Student: The target is L-ectoine synthase from Gordonia neofelifaecis: MIVRSTGEISGTDREVHGETWVSKRIILADDGVGFSHHETTVEPNTETPLHYPDYIEAVWLIDGRGTLVDRDNHRTYRLEPGTMYLLDGHERHSIIAKTTLRMYCVFAPAVPPRAAE

The starting nanobody is: QVQLVESGGGLVQAGGSLRLSCAASGSDSAWGNMGWYRQAPGKQRDFLAVINRSKRRNYADSVKGRFTISRDNAKNTAYLQMNSLKVEDTAVYYCAANDFANGLIMYWGQGTQVTVSS

The two are predicted to dock like this:
Amino acid sequence: MIVRSTGEISGTDREVHGETWVSKRIILADDGVGFSHHETTVEPNTETPLHYPDYIEAVWLIDGRGTLVDRDNHRTYRLEPGTMYLLDGHERHSIIAKTTLRMYCVFAPAVPPRAAE
Amino acid sequence: QVQLVESGGGLVQAGGSLRLSCAASGSDSAWGNMGWYRQAPGKQRDFLAVINRSKRRNYADSVKGRFTISRDNAKNTAYLQMNSLKVEDTAVYYCAANDFANGLIMYWGQGTQVTVSS
């Protein structure tokens, strides 16, 4: 059984900063469960282009409002609390944050804590 | 192949300054976020500072006002200016970076020792 909180991993090397976002990585490949689980916060009034060609990602939006842009299929979707989306096609996408977004992210396969040498 | 190489560590007296450098190579020069972490003996590795490609900076509270991160995008190099150093700043300092496009994979340098003597 593994129990971690965002409070205990904040300020550690499990806190990863992107251009417009901060990811707190609760479960990584070293935990041996075949998936990763992150809490991600996106800054308000931003547009964040993303592409995960080697991963499937499921996202559950917990708080905030914005727009999800599917750049491969040229479609847009409203983001609001309770929205879930699954990138099962490895889609190029953008997250347009109107407010601060807080989301739970699951990746498969598991994300390694560092790049392989 | 991606490489991050730190330099500039060493021994310094309390109150002194050091400037660390981190050169990134092995990509198409599109590095996203570059940052610095440190690990003191017997402790976990902690976040210190990050700078994005647009040169927006973020700092851990423990180093605000004393440390300044900067970058030279043409050289794919990040810098950490450390002023007013304290004995508790003694640690191995690591450069880290992630890919601009997705940010999932963290790349780490080998680390550089900083020792602050009283």
């Amino acid at each position: 059984m593994i129990v971690r909180s965002t409070g205990e991993i904040s300020g550690t090397d499990r806190e990863v900063h992107g251009e417009t976002w901060v990811s707190k990585r609760i479960i990584l490949a070293d935990d041996g469960v075949g998936f990763s689980h992150h809490e991600t916060t996106v800054e308000p009034n931003t547009e964040t282009p993303l592409h995960y060609p080697d991963y499937i990602e499921a996202v559950w939006l917990i708080d905030g409002r914005g727009t999800l842009v599917d750049r491969d299929n040229h479609r847009t979707y409203r983001l609001e609390p309770g929205t879930m989306y699954l990138l099962d096609g490895h889609e190029r996408h953008s997250i347009i944050a109107k407010t601060t977004l807080r989301m739970y992210c699951v990746f498969a396969p598991a994300v390694p804590p560092r790049a392989a040498e | 192949q991606v490489q991050l190489v730190e330099s500039g560590g060493g021994l310094v007296q309390a109150g002194g300054s050091l400037r660390l450098s981190c050169a990134a190579s092995g990509s198409d020069s599109a590095w996203g976020n570059m940052g610095w972490y440190r690990q003191a003996p017997g402790k976990q590795r902690d976040f210190l500072a990050v700078i994005n490609r647009s040169k927006r900076r973020n700092y851990a509270d423990s180093v605000k006002g004393r440390f300044t991160i900067s970058r030279d995008n043409a050289k794919n190099t990040a810098y950490l200016q450390m002023n007013s150093l304290k004995v508790e700043d003694t640690a191995v300092y690591y450069c880290a970076a992630n890919d601009f496009a997705n940010g999932l994979i963290m790349y780490w340098g080998q680390g550089t020792q900083v020792t602050v003597s009283s």

Every structure and binding outcome here comes from prediction, and none from measurement.

Numbering sequentially along each chain, the binder's CDR3 has G103, whose backbone hydrogen-bonds to target R25, and I105, against target P112 and A115. With G103→Y and I105→R, would it hold on more firmly?

Tutor: No, far less firmly, the predictions say. No reliable pose emerges; the larger side chains may not fit.

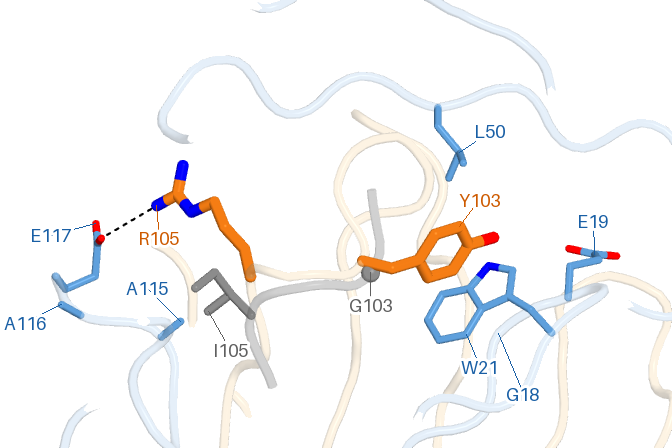
G103→Y and I105→R near target W21 and A115, with old side chains gray, new ones orange and target residues blue. Each close-up shows one of several predicted models, with close polar atoms joined by dashes; the text counts only contacts that most of the models share.

Student: Binder N52, in CDR2, hydrogen-bonds to target E19. Does N52→K sacrifice binding strength?

Tutor: No, predicted strength improves, making this the baseline, the design to beat. Lysine keeps the bond to E19's backbone and forms a salt bridge with target E43, while its neighbors gain contacts with E19. Positive charge probably suits this acidic patch.

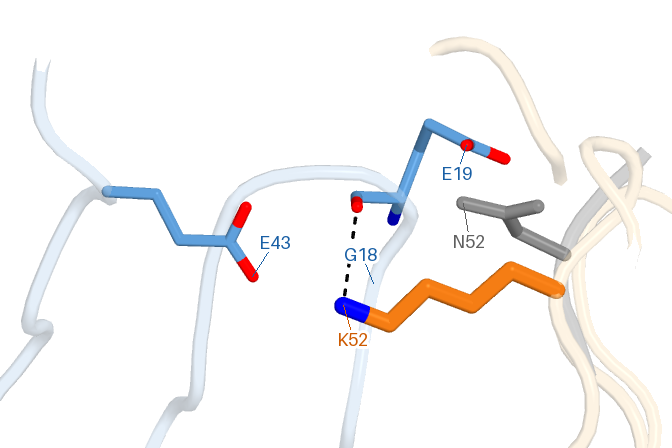
N52→K with target G18, E19 and E43.

Student: Binder N58 grazes target H17; M106 touches target V16 and bonds backbone to backbone with A115. Do N58→K and M106→P strengthen binding?

Tutor: No, predicted binding matches the baseline, which stays. Lysine rests on H17, and proline preserves methionine's contacts, suggesting the long side chain is dispensable.

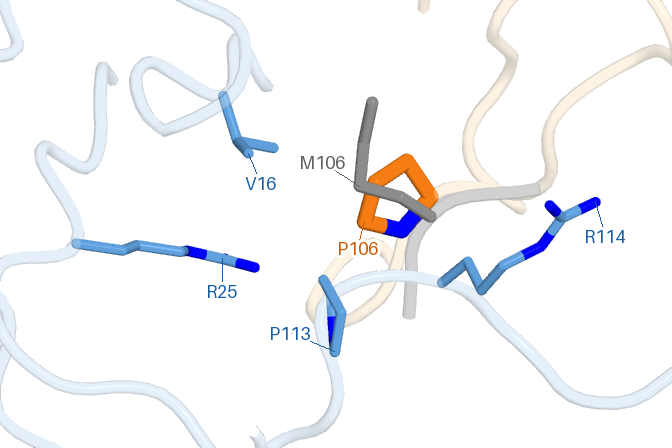
M106→P with target V16, R25 and R114.

Student: Binder R53 and S54 both hydrogen-bond to target E19. Would a variant with R53→S and S54→N beat the baseline?

Tutor: Probably not; they come out even. S53 adds a bond to E19, but N54 only brushes it and binder R56 loses its salt bridge there, perhaps cancelling the gain.

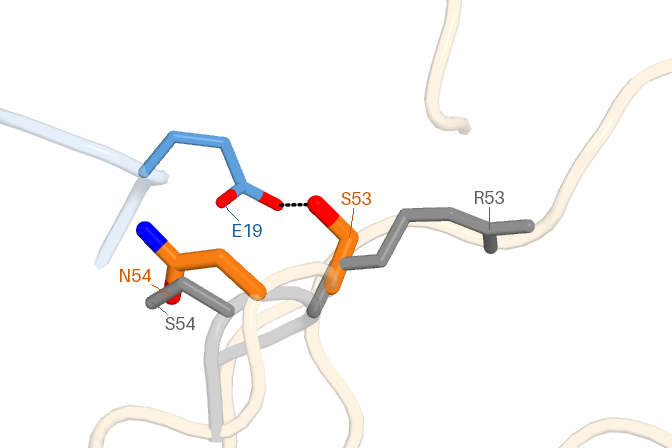
R53→S and S54→N with target E19.

Student: Take those bonds again, binder S54 to target E19 and binder G103 to target R25. Would S54→G with G103→A grip more firmly?

Tutor: No, the modelled grip is weaker. Alanine touches target W21 but lacks the R25 bond, and E19 loses serine's hydroxyl and the R56 bridge. Those losses may outweigh the new contact.

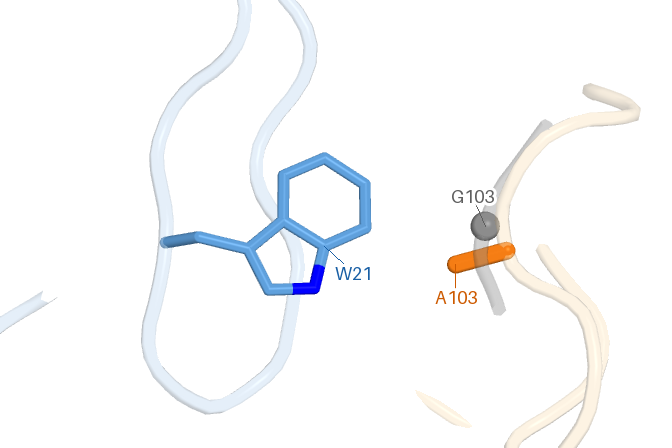
G103→A with target W21.

Student: Binder N33, in CDR1, touches target G18, F100 touches E19, and M106 meets V16 and A115. Do N33→F, F100→W and M106→R cost strength?

Tutor: Yes, a great deal in the prediction. F33 spreads over target V16 to G18 and W100 shifts to P49, while binder N98 loses its bond to H17. R106 bonds to target D13 but approaches R25, so repulsion may contribute.

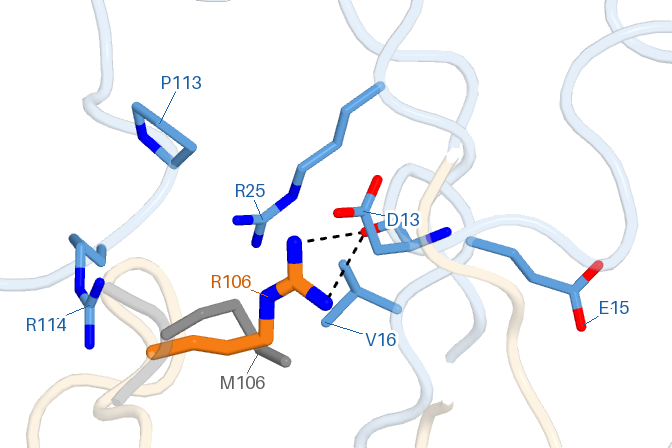
M106→R with target D13, V16 and R25.

Student: With binder N33 on target G18 and binder G103 bonded to R25, do N33→T and G103→P bring stronger binding?

Tutor: Yes, stronger binding is predicted, and both carry forward. Threonine hydrogen-bonds to target H17's backbone. Proline gives up the R25 bond but lies against target W21 and L50, and may stiffen the loop. Their separate contributions are unknown.

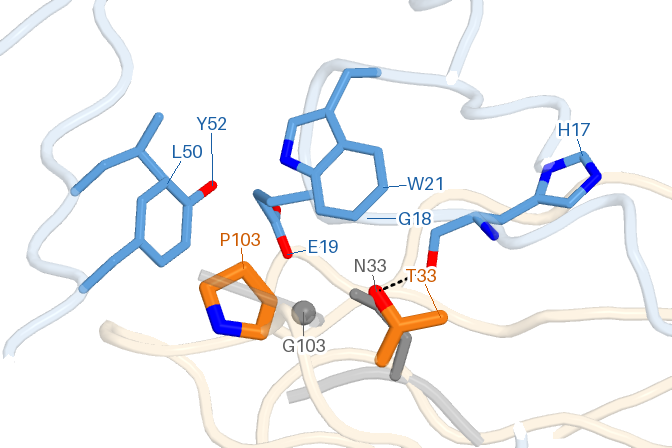
N33→T and G103→P with target H17, W21 and L50.

Student: Binder I105 touches target Y55, P112 and A115, and M106 still meets V16 and A115. Would I105→V with M106→P outdo the baseline?

Tutor: Most likely, yes, and it becomes the baseline. Valine nestles against target P112, R114 and A115, while proline keeps the old contacts. Proline's earlier variant was neutral, so valine's smaller size may matter, though binder T33 also rearranges its bonds.

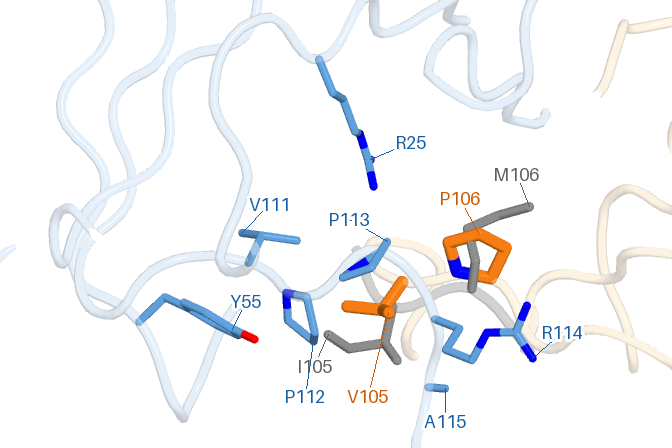
I105→V and M106→P with target P112, R114 and A115.

Student: Binder G32 skims target E19, and Y107 rests on A115. L104 sits among target Y52, Y55, F107 and V111, its backbone bonded to R25. Would G32→K, L104→I and Y107→E tighten the hold?

Tutor: No, the computed hold is far looser. Isoleucine keeps leucine's partners, K32 still only skims E19, and E107 hardly reaches A115. Losing tyrosine's ring may hurt, but the contacts don't explain so large a drop.

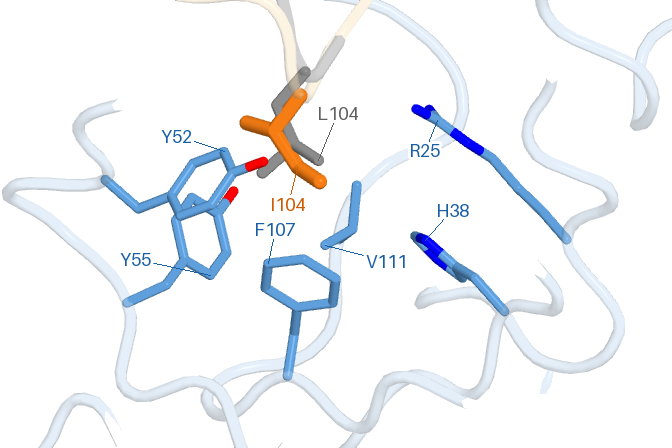
L104→I with target Y52, Y55, F107 and V111.

Student: Binder V50 touches target H17, V105 lies along P112, R114 and A115, and Y107 meets A115. Do V50→H, V105→Y and Y107→L give up strength?

Tutor: Yes, predicted strength falls sharply, with no dependable pose to inspect. Crowding where either valine sat is one possibility.

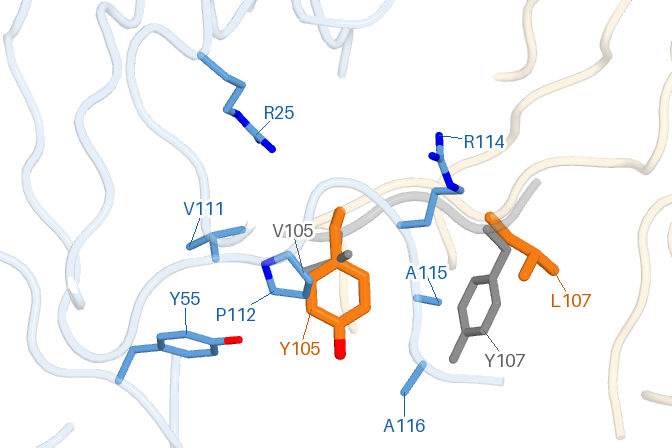
V105→Y and Y107→L with target P112, R114 and A115.

Student: Binder S54 now just grazes target E19, N58 has no lasting contact, and N98 bonds to target H17's backbone. Do S54→N, N58→K and N98→L improve binding?

Tutor: Yes, in the prediction, and all three enter the baseline. Leucine settles against target V16 and W21, while binder T33 takes up bonding to H17. N54 and K58 make only glancing contact and appeared in neutral variants earlier, so leucine's hydrophobic fit is the likeliest reason.

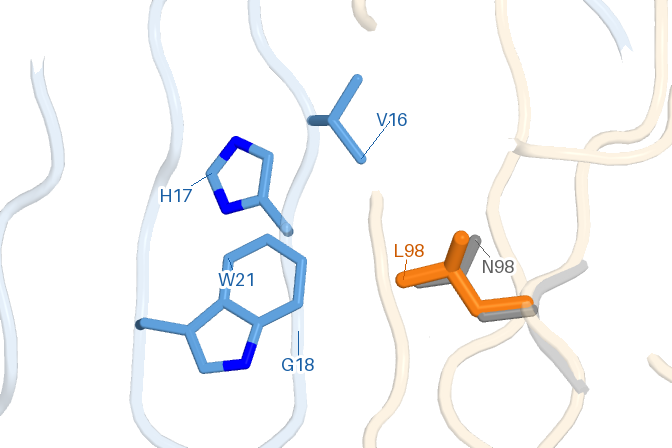
N98→L with target V16, H17 and W21.

Student: Binder G32 skims target E19, T33 lies along H17 to E19, and P103 rests on W21. Would G32→L, T33→D and P103→I come out ahead?

Tutor: Probably not; the variant is predicted to fall far short. L32 finds no steady partner and I103 only brushes W21. Aspartate loses the H17 bond and sits near E19, where like charges probably repel.

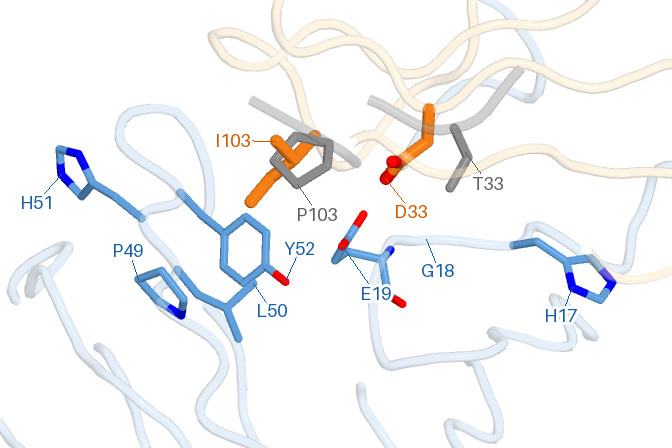
T33→D and P103→I with target H17, E19 and L50.

Student: Binder L104 occupies the pocket of target Y52, Y55, F107 and V111, and P106 bonds to A115. Would L104→Y and P106→L hold more firmly?

Tutor: No, less firmly, as modelled. L106 keeps the bond and touches target V16, but Y104 loses F107 and V111. Its ring may not fit the pocket.

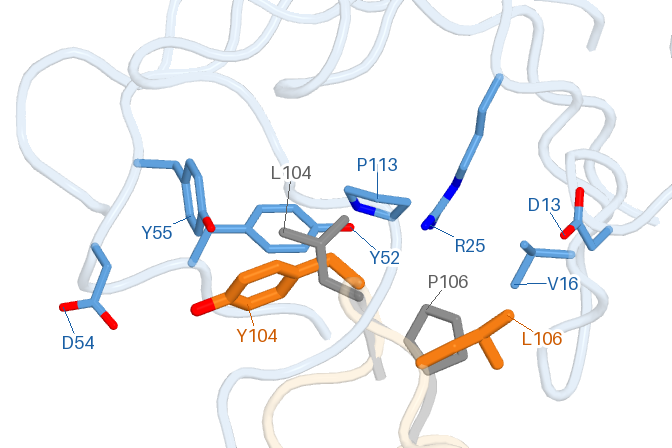
L104→Y and P106→L with target V16, Y52 and Y55.

Student: Starting again from binder L104 in that pocket and G32 near target E19, do G32→H and L104→S sacrifice strength?

Tutor: Yes, predicted strength drops. Histidine still only grazes E19. Serine hydrogen-bonds to target Y52 but loses leucine's hydrophobic contacts, probably a poor trade.

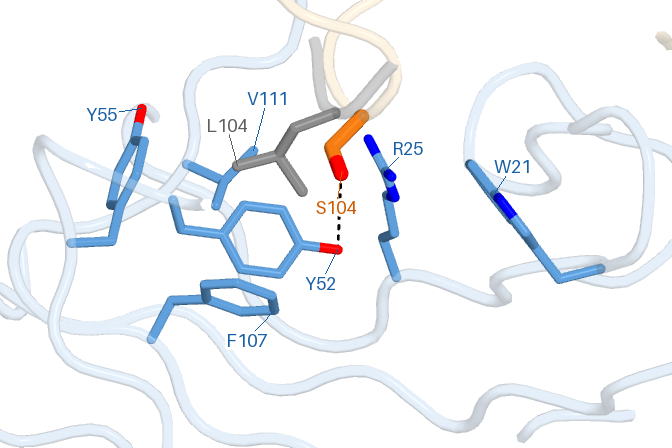
L104→S with target Y52, Y55, F107 and V111.

Student: Binder V105 lies against target P112, R114 and A115, and Y107 against A115. Do V105→F and Y107→R make binding stronger?

Tutor: No, computed binding weakens greatly. Phenylalanine adds target V111 and arginine bonds to A116's backbone, while binder R45 loses its salt bridge to target D13. The contacts leave the drop largely unexplained, though bulk at 105 again accompanies a loss.

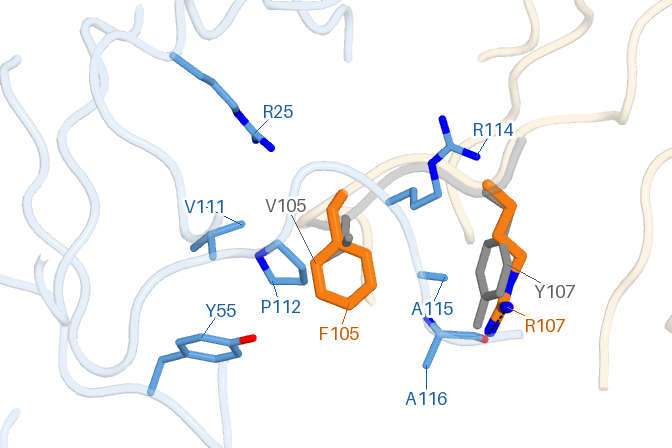
V105→F and Y107→R with target V111, A115 and A116.

Student: Binder R56 bonds to target E19's backbone and forms a salt bridge with E43. Would R56→G beat the baseline?

Tutor: Probably not; they are predicted to be even, so R56 stays. Glycine loses both contacts, but binder K52 reaches the same partners and may suffice.

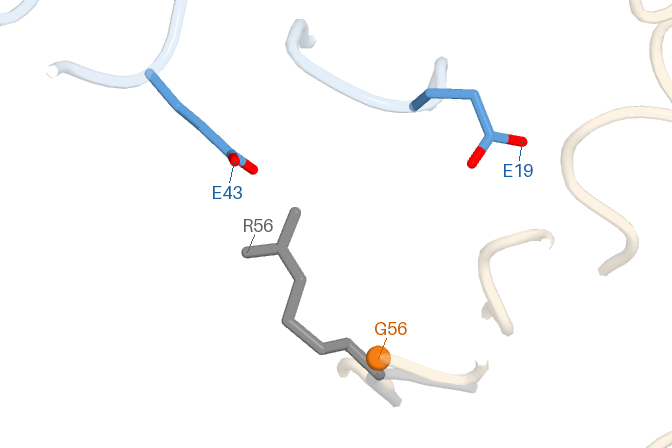
R56→G with target E19 and E43.

Student: Binder G32 skims target E19 and P103 rests on W21. Would G32→S and P103→L give a firmer hold?

Tutor: No, the expected hold is about the same, and the baseline stands. Serine hydrogen-bonds to E19, while leucine only brushes target W21 and P49, so gain and loss may balance.

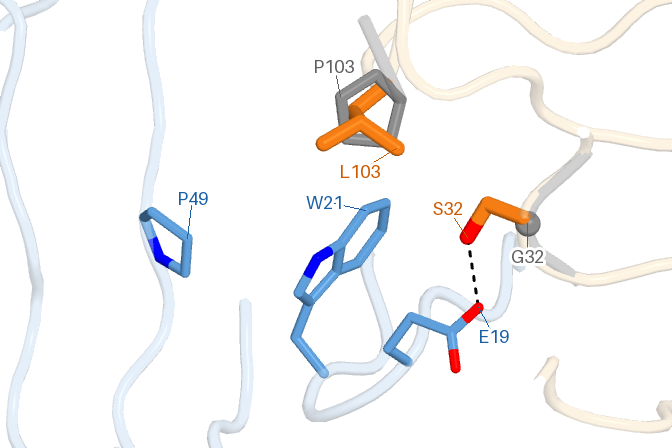
G32→S and P103→L with target E19, W21 and P49.

Student: Which design is best overall, and what does this target want?

Tutor: The best carries N33→T, N52→K, S54→N, N58→K, N98→L, G103→P, I105→V and M106→P, and is predicted to bind far better than the start: QVQLVESGGGLVQAGGSLRLSCAASGSDSAWGTMGWYRQAPGKQRDFLAVIKRNKRRKYADSVKGRFTISRDNAKNTAYLQMNSLKVEDTAVYYCAALDFANPLVPYWGQGTQVTVSS

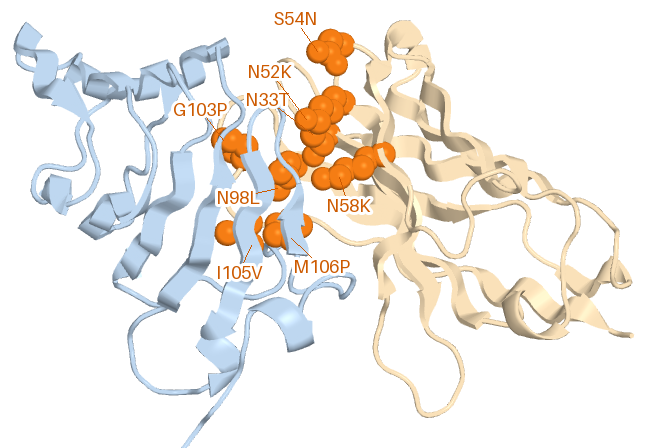
The final complex, target pale blue and binder pale orange, with side chains that differ from the start as orange spheres.

Tutor: The predictions favor a hydrophobic CDR3 that fits closely: binder L98 against target V16 and W21, P103 on W21, L104 among Y52, Y55, F107 and V111, and compact V105 beside P112 to A115. Binder 106 bonds to A115 through its backbone, and proline serves well there.

Along target H17 to E19, they favor small, polar threonine at binder 33, with lysine at 52 reaching target E43. Binder 53, 54, 56 and 58 look more tolerant. Framework residues Y37, R45, F47 and W108 also hold target G11 to H17, though no variant tests them.

Avoid large side chains at binder 105, acid at 33, arginine at 106, and replacing L104 or Y107. Each appears only in variants predicted to bind worse, but always alongside other replacements, so the individual blame remains an inference.